# Nanobody design against a Synergistales Ni,Fe-hydrogenase maturation factor

Target, the Ni,Fe-hydrogenase maturation factor from Synergistales: MKVFIAGFGNPFREDDSVGLQLAPQIAEWLEEEGFEVNLWIGQQLLPELAYDLEGAEIALFIDADMRELPEGYMLENVLSDAALEGLNIHSMGPAWLLSLMDRLEIPKPEAWLLSISGYSFDFSETLTEQCSLNAHKAEEAFKKWWKQRKGGSSCVK

Starting nanobody, numbered sequentially along its chain: QVQLQESGGGLVQAGGSLRLSCAASGNDIDVYAMGWYRQAPGKEREFVAGIDPASADYADSVKGRFTISRDNAKNTVYLQMNSLKPEDTAVYYCAAFIIFAATWYWGQGTQVTVSS

This is the structural model for those sequences.
Amino acid sequence: MKVFIAGFGNPFREDDSVGLQLAPQIAEWLEEEGFEVNLWIGQQLLPELAYDLEGAEIALFIDADMRELPEGYMLENVLSDAALEGLNIHSMGPAWLLSLMDRLEIPKPEAWLLSISGYSFDFSETLTEQCSLNAHKAEEAFKKWWKQRKGGSSCVK
Amino acid sequence: QVQLQESGGGLVQAGGSLRLSCAASGNDIDVYAMGWYRQAPGKEREFVAGIDPASADYADSVKGRFTISRDNAKNTVYLQMNSLKPEDTAVYYCAAFIIFAATWYWGQGTQVTVSS
């Protein structure tokens, strides 16, 4: 099974970098579990990622969220949305990218968004303590979620 | 091991210019972003400028005076500092974000002193 991991954020803006930090950790864990992983990190989605996603069975997008989420994170399934196809990529998330894949007739992966609550977005290189805690909780929740679905999927480990 | 080496600091008169350089070296490094931070005596370290594949960012206090640029082939970042002011006096630190480590590496710093 091929997995695509995308981490987003501005590396210079404190909690906005959480996706850039968490994505490599999740990718490493999935590789240790025996999966083929493609890791991408960047500040924003690019249309070219539609081609990089080709052949992935699962895609995970990891990003900071300005909202205070109930558990400090949220993992949610992402579907394409035709209403978003005409919008600027800079204002759009993973749903826009999946819609682009539909328009290009590229088979889409099963897509998920892992959102991490952030608290400060000033210029700093370190996460706030709470955002760091949220990222740890999110990582542990992702591992549990993955293992539970692995029992119902064809994935080996 | 990743190492960052700053150069180009020194003493300059107010209104003058300096160009800082920072080279990242090490085995199998994949440098995603590079930037500059500074720390004046008795103050906390603050962001100056940063560059990644998408854009360059600047602190408000240096916009229009400082320009960051990068030579990817050399893993080197530059900071062109124009119209320098006494308040720009600080130790300037280079930083690089390394993908595999998912964290920042820091140089040892270079002193910039702007006299009035």

All structures and binding outcomes here are computed predictions, and none comes from a laboratory measurement.

## Around the target's Pro11 and Phe12

The first mutant has phenylalanine in place of Trp104 in CDR3 and is expected to bind about as well as the starting design, which remains the template. Both rings pack against the target's Pro11, Phe12 and Glu125, with minor contact changes nearby. The smaller aromatic appears sufficient to cover this patch.

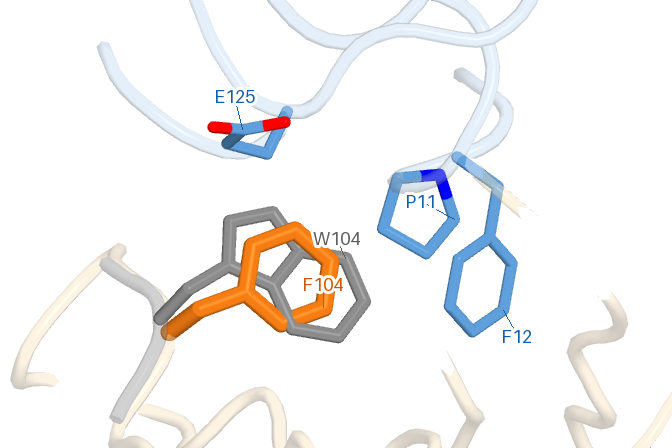
Phenylalanine in place of Trp104 beside the target's Pro11, Phe12 and Glu125, with the old side chain gray, the new one orange and target residues blue. These views use one predicted model apiece and draw its polar contacts as dashes; the discussion ignores those that don't recur across predictions.

Phenylalanine in place of Met34 in CDR1 leaves predicted binding about the same, and the methionine stays. Either side chain only grazes the target's Phe12. Position 34 usually points into a nanobody's core, which may be why the ring adds nothing to the interface.

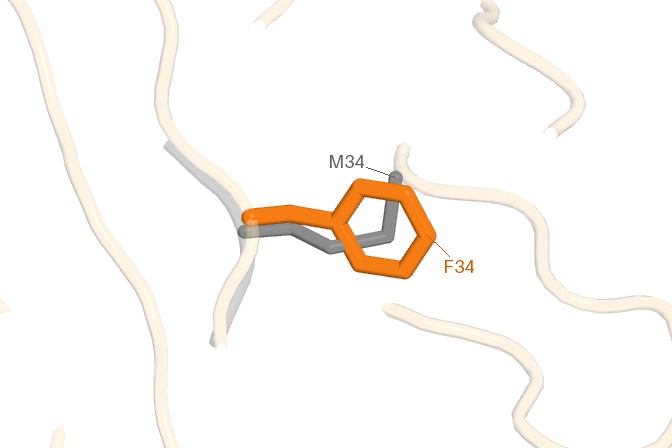
Phenylalanine in place of Met34, with no target residue near enough to be drawn.

With arginine in place of Tyr32, also in CDR1, the mutant is expected to be a weaker binder and is set aside. The tyrosine lies against the target's Pro11, Ile41 and Gly42 and hydrogen-bonds to the backbone of Gln43. The mutant has no reliable pose, but a flexible, charged chain is plausibly a poor substitute for a ring on this largely nonpolar surface.

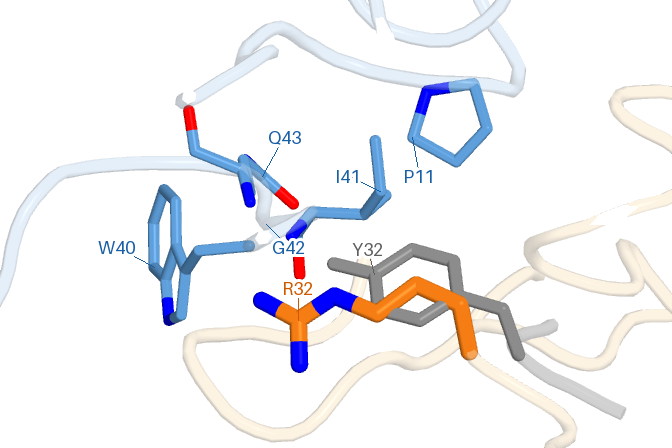
Arginine in place of Tyr32, with the target's Pro11, Trp40, Ile41, Gly42 and Gln43.

## CDR2 and the surrounding binding face

Serine in place of Asp52 in CDR2 is expected to give a stronger binder, and this mutant becomes the template. Both residues hydrogen-bond to the target's Gln43, so a new contact does not account for the gain. A small, neutral hydroxyl may supply that bond at a lower cost than a carboxylate, which is harder to strip of water.

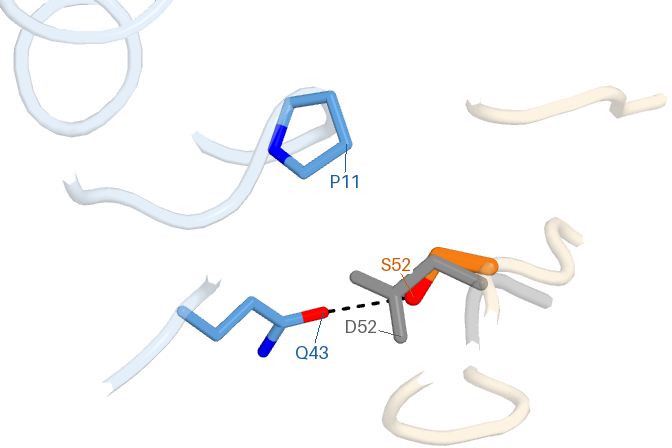
Serine in place of Asp52, with the target's Pro11 and Gln43.

The next mutant combines asparagine in place of Ser55, leucine in place of Tyr58 and isoleucine in place of Ala102. It is expected to be a much weaker binder and is dropped. In the template, Ser55 and Tyr58 only brush the target's Gln43 and Phe123, respectively, while Ala102 in CDR3 rests on the helix at the target's Gln21 and Pro24. Crowding there is possible, but with three changes and no dependable pose, the cause is open.

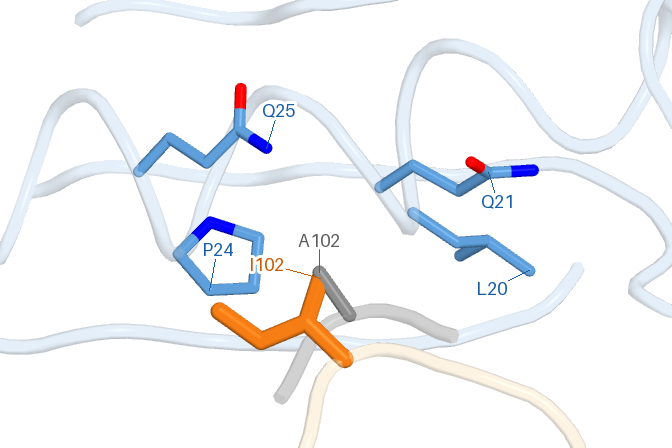
Isoleucine in place of Ala102, with the target's Leu20, Gln21, Pro24 and Gln25.

A much weaker binder is also expected from alanine in place of Gly50 in CDR2, so the glycine stays. It makes only marginal contact with the target's Phe12, and the mutant cannot be placed with confidence. That one methyl group costs so much suggests that the glycine leaves room for the target's ring, or permits a backbone shape that CDR2 needs.

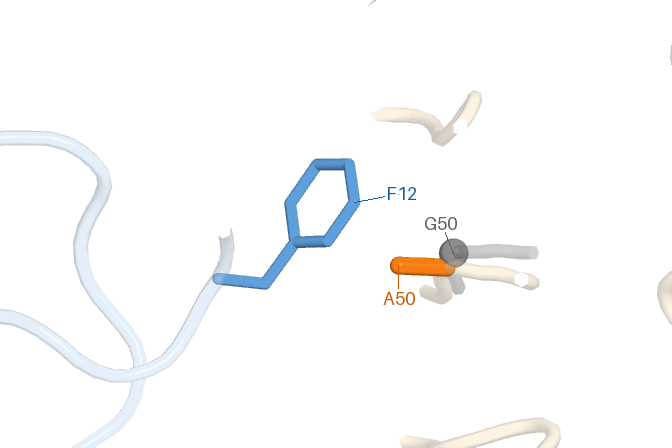
Alanine in place of Gly50, with the target's Phe12.

Valine in place of Ile51 makes no appreciable difference to expected binding, and the template is unchanged. Both branched, nonpolar side chains sit at the fringe of contact with the target's Phe12, so this small trim probably removes little that the interface uses.

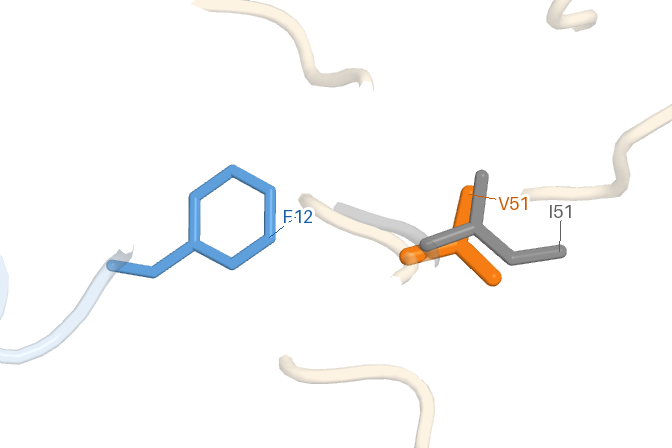
Valine in place of Ile51, with the target's Phe12.

Leucine in place of Ala102, as a single substitution, is expected to make a far weaker binder and is not kept. The alanine fits against the target's Gln21 and Pro24, whereas the mutant finds no convincing pose. Together with the earlier mutant carrying isoleucine here, this suggests there is little room between CDR3 and the helix.

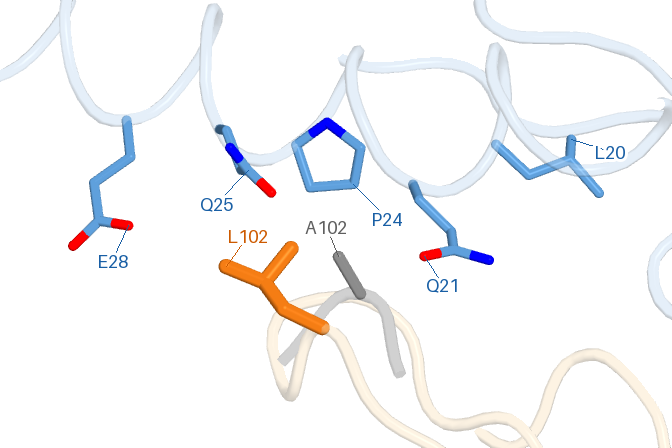
Leucine in place of Ala102, with the target's Leu20, Gln21, Pro24, Gln25 and Glu28.

Phenylalanine in place of Tyr32, phenylalanine in place of Gly35 and lysine in place of Gly50 together yield a mutant expected to be a much weaker binder. It is discarded. In this template Tyr32 packs against the target's Pro11 and Ile41, and both glycines lie at the edge of its Phe12. No reliable pose emerges. Filling the glycine positions could be enough to explain the loss, so the mutant says little about the value of the tyrosine's hydroxyl.

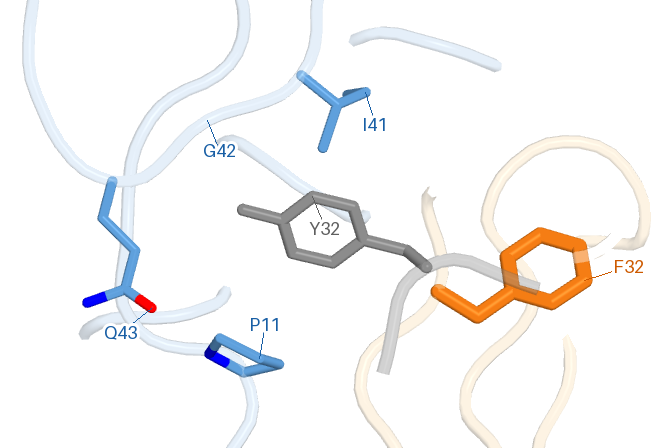
Phenylalanine in place of Tyr32, laid onto the template's pose, with the target's Pro11, Ile41, Gly42 and Gln43.

With aspartate in place of Pro53 in CDR2, the nanobody is expected to be a stronger binder, and the substitution joins the template. Neither residue holds a steady contact with the target at this stage, so the effect seems indirect. The binder's Tyr32 gains a hydrogen bond to the backbone of the target's Gly9 and packing against Leu20. Its Phe97 trades the target's Gln21 for Pro11, while its Ala33 loses Pro11. Removing the rigid proline may let the loops settle differently.

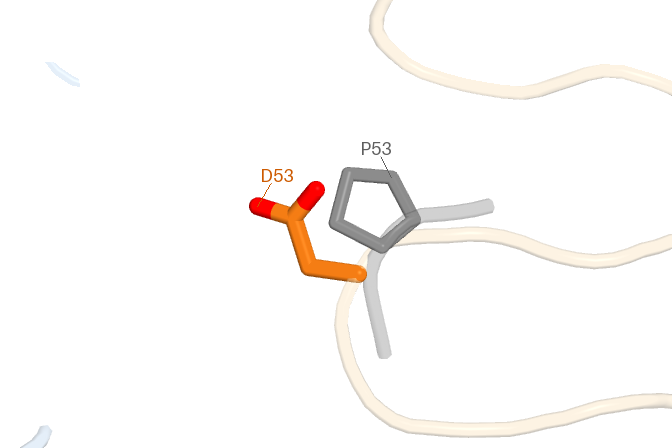
Aspartate in place of Pro53, with no target residue near enough to be drawn.

## CDR1 and its neighbors

A mutant with glutamine in place of Tyr32, tryptophan in place of Ile51 and threonine in place of Ser52 is expected to be a far weaker binder, and the template stands. The tyrosine hydrogen-bonds to the target's backbone at Gly9 and Gln43 and packs against Pro11, Leu20, Ile41 and Gly42; the glutamine only skims this site. Trp51 stays marginal to the target's Phe12, while Thr52 keeps the bond to Gln43 and adds packing on Pro11 and Phe12. Losing the tyrosine's contacts is the likeliest cause, though this mutant does not isolate it.

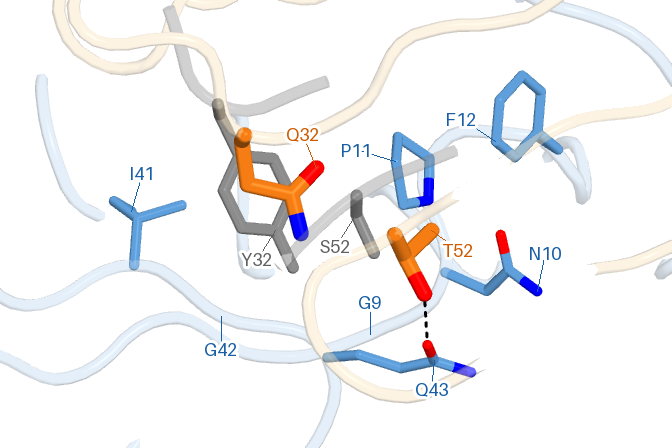
Glutamine in place of Tyr32 and threonine in place of Ser52, with target residues including Gly9, Pro11, Phe12, Ile41 and Gln43.

Another mutant carries proline in place of Tyr32, aspartate in place of Gly35 and tyrosine in place of Gly50. It too is expected to be a much weaker binder and is left behind. Without a trustworthy pose, the causes cannot be separated. Proline cannot supply the tyrosine's hydrogen bonds, and the other substitutions put a charge and a large ring where glycines border the target's Phe12.

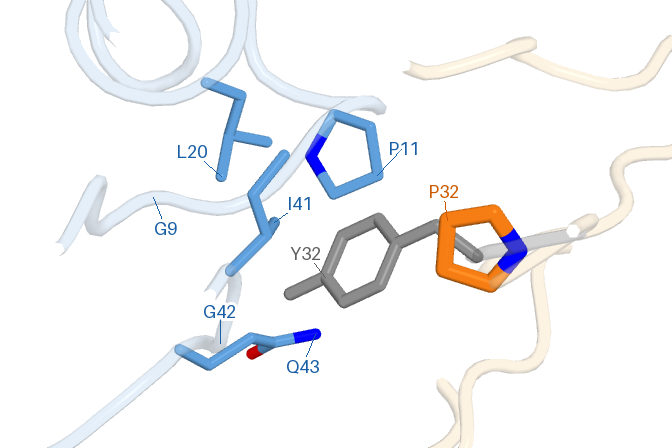
Proline in place of Tyr32, laid onto the template's pose, with the target's Gly9, Pro11, Leu20, Ile41, Gly42 and Gln43.

On its own, threonine in place of Gly35 is expected to produce a weaker binder, so the glycine is retained. The threonine packs against the target's Phe12, which the glycine hardly reaches. The binder's Ala33 also regains the target's Pro11, and its Tyr37 gains hydrogen bonds to Glu125. However, Tyr32 loses its bond to the target's Gly9, Phe97 leaves Pro11 and Ile99 leaves Ile41. Added bulk here may shift the nanobody away from contacts that matter more.

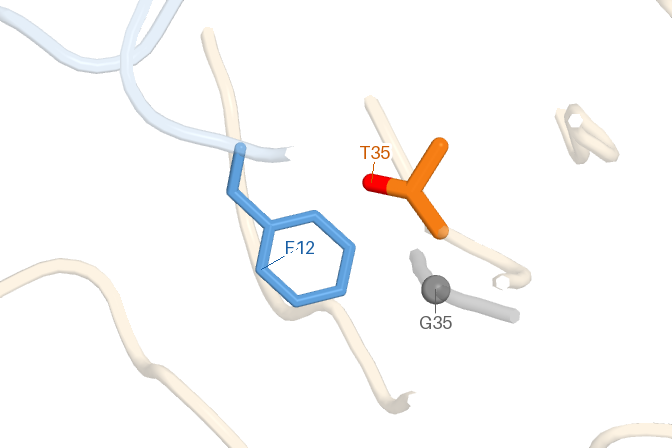
Threonine in place of Gly35, with the target's Phe12.

A far weaker binder is expected when glutamine in place of Gly35 is combined with lysine in place of Ile51 and serine in place of Phe97. None is carried forward. In the template, the first two positions make only glancing contact with the target's Phe12, while Phe97 in CDR3 covers its Pro11 and Leu20. The mutant's pose is uncertain, and crowding, a charge near the nanobody's core or the missing ring could each contribute.

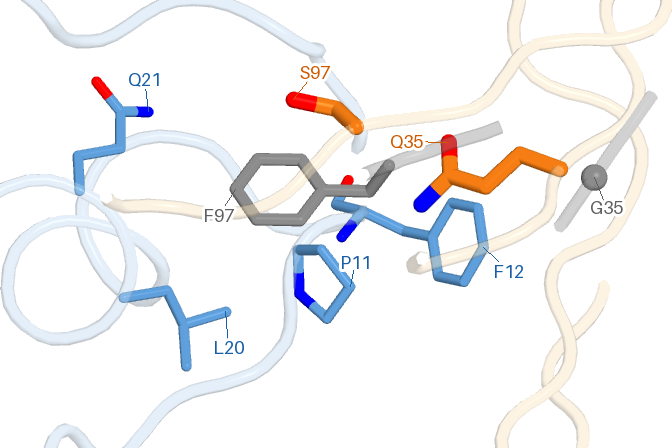
Serine in place of Phe97 and glutamine in place of Gly35, laid onto the template's pose, with the target's Pro11, Phe12, Leu20 and Gln21.

## CDR3 against the target's helix and strand

Proline in place of Ile99 is expected to bind about as well as the template and is not adopted. Both residues pack against Ile41 on the target's strand, so this contact apparently does not require isoleucine's length or branching.

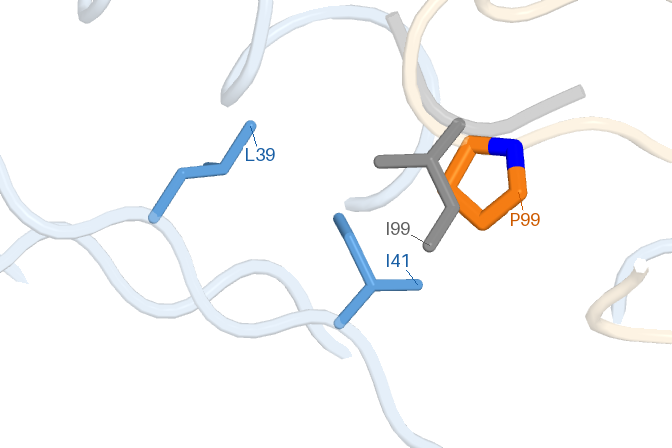
Proline in place of Ile99, with the target's Leu39 and Ile41.

Arginine in place of Phe100 is expected to make a stronger binder, giving a new template. The phenylalanine packs against the target's Leu39. The arginine keeps that contact and adds a salt bridge to Glu31 on the target's helix. It probably suits this boundary between nonpolar and acidic surface because it offers both an aliphatic stem and a positive tip.

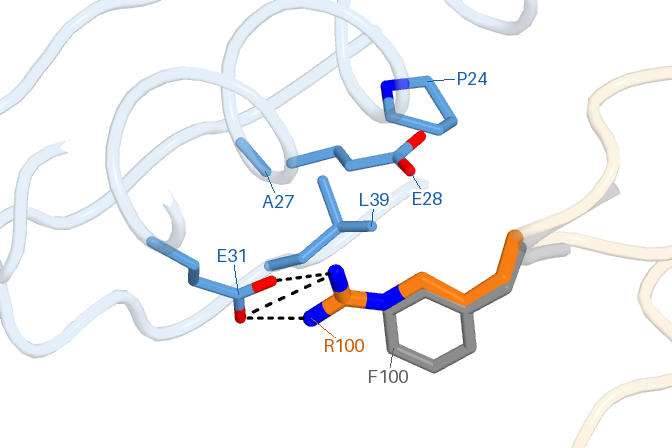
Arginine in place of Phe100, with the target's Pro24, Ala27, Glu28, Glu31 and Leu39.

With isoleucine in place of Ser55, alanine in place of Ile99 and glycine in place of Ala102, the mutant is expected to be a stronger binder, and all three enter the template. Ile55 packs against the target's Gln43, which the serine only brushes, and Ala99 preserves the contact with Ile41. Gly102 sits lightly beside the target's Leu20, Gln21 and Pro24. Added packing in CDR2 and reduced crowding in CDR3 are both plausible, but no single substitution can be credited.

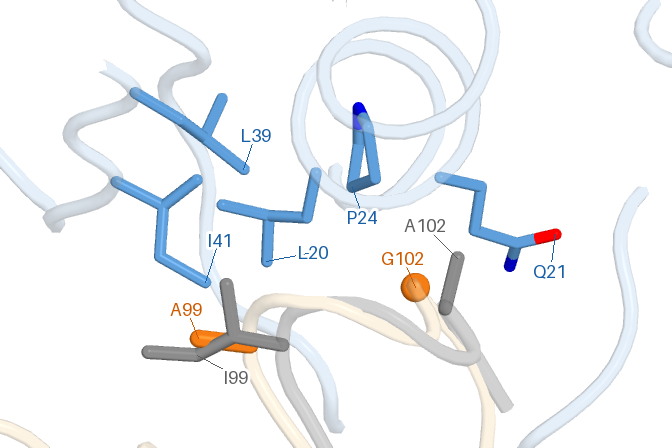
Glycine in place of Ala102 and alanine in place of Ile99, with the target's Leu20, Gln21, Pro24, Leu39 and Ile41.

Arginine in place of Phe97 is expected to give a weaker binder and is not taken up. The ring packs against the target's Pro11, Leu20, Gln21 and Ile41, whereas the arginine merely grazes Pro11, Ser17 and Gln21. The binder's Trp104 gains a hydrogen bond to the backbone of the target's Glu125, but its Tyr32 loses both bonds to the target's backbone and its packing on Gly42. The phenylalanine seems to fill a nonpolar site and help keep Tyr32 seated.

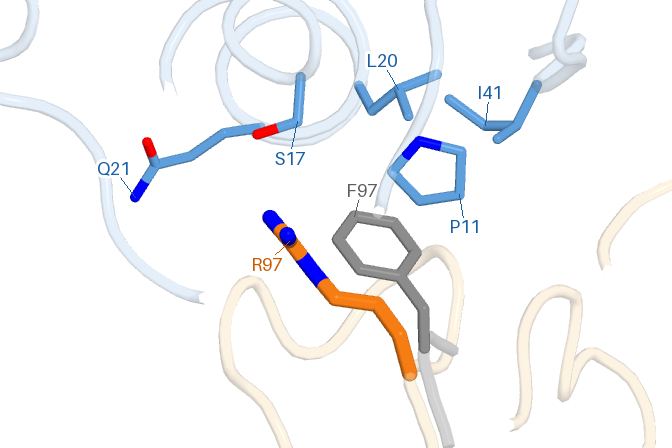
Arginine in place of Phe97, with the target's Pro11, Ser17, Leu20, Gln21 and Ile41.

## The resulting design and the target's preferences

The best design carries Ser52, Asp53, Ile55, Ala99, Arg100 and Gly102. It is expected to be a much stronger binder than the starting nanobody, and its interface is modelled with confidence.

Final sequence: QVQLQESGGGLVQAGGSLRLSCAASGNDIDVYAMGWYRQAPGKEREFVAGISDAIADYADSVKGRFTISRDNAKNTVYLQMNSLKPEDTAVYYCAAFIARAGTWYWGQGTQVTVSS

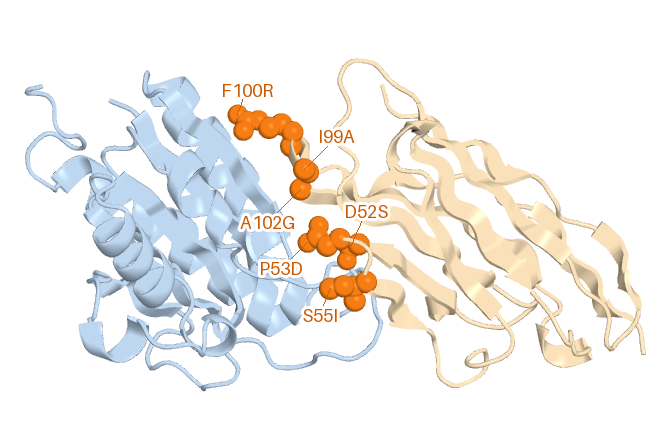
The final complex, with the target pale blue, the binder pale orange and side chains that differ from the start as orange spheres.

The predictions favor aromatic rings over the target's Pro11, Leu20 and Ile41. The binder's Tyr32 and Phe97 fill this role, with the tyrosine also bonding to the backbone of the target's Gly9 and Gln43. Arginine at either position weakens predicted binding. At binder position 104, tryptophan and phenylalanine serve about equally.

Around the target's Gln43, the favored CDR2 has serine at 52 and aspartate at 53, which in the final model hydrogen-bond to Gln43 and its backbone, respectively. Isoleucine at 55 adds packing, though its separate value is unknown. Along the helix and strand, the predictions favor arginine at binder position 100, within reach of the target's Glu31, while position 99 accepts isoleucine, proline or alanine.

Other contacts in the final model come from positions that are never varied. The binder's Ala33 and Phe47 pack against the target's Phe12, and Phe47 and Asp57 against Phe123, with Asp57 also bonding to Asn10. The framework's Tyr37, Arg45 and Trp106 surround the target's Glu125, with Arg45 forming a salt bridge.

Finally, the predictions favor avoiding bulk where space appears tight: glycine at binder positions 35 and 50 beside the target's Phe12, and glycine or alanine at 102 against the helix. Every mutant that enlarges one of these residues is expected to be a weaker binder, even when the new side chain adds a contact.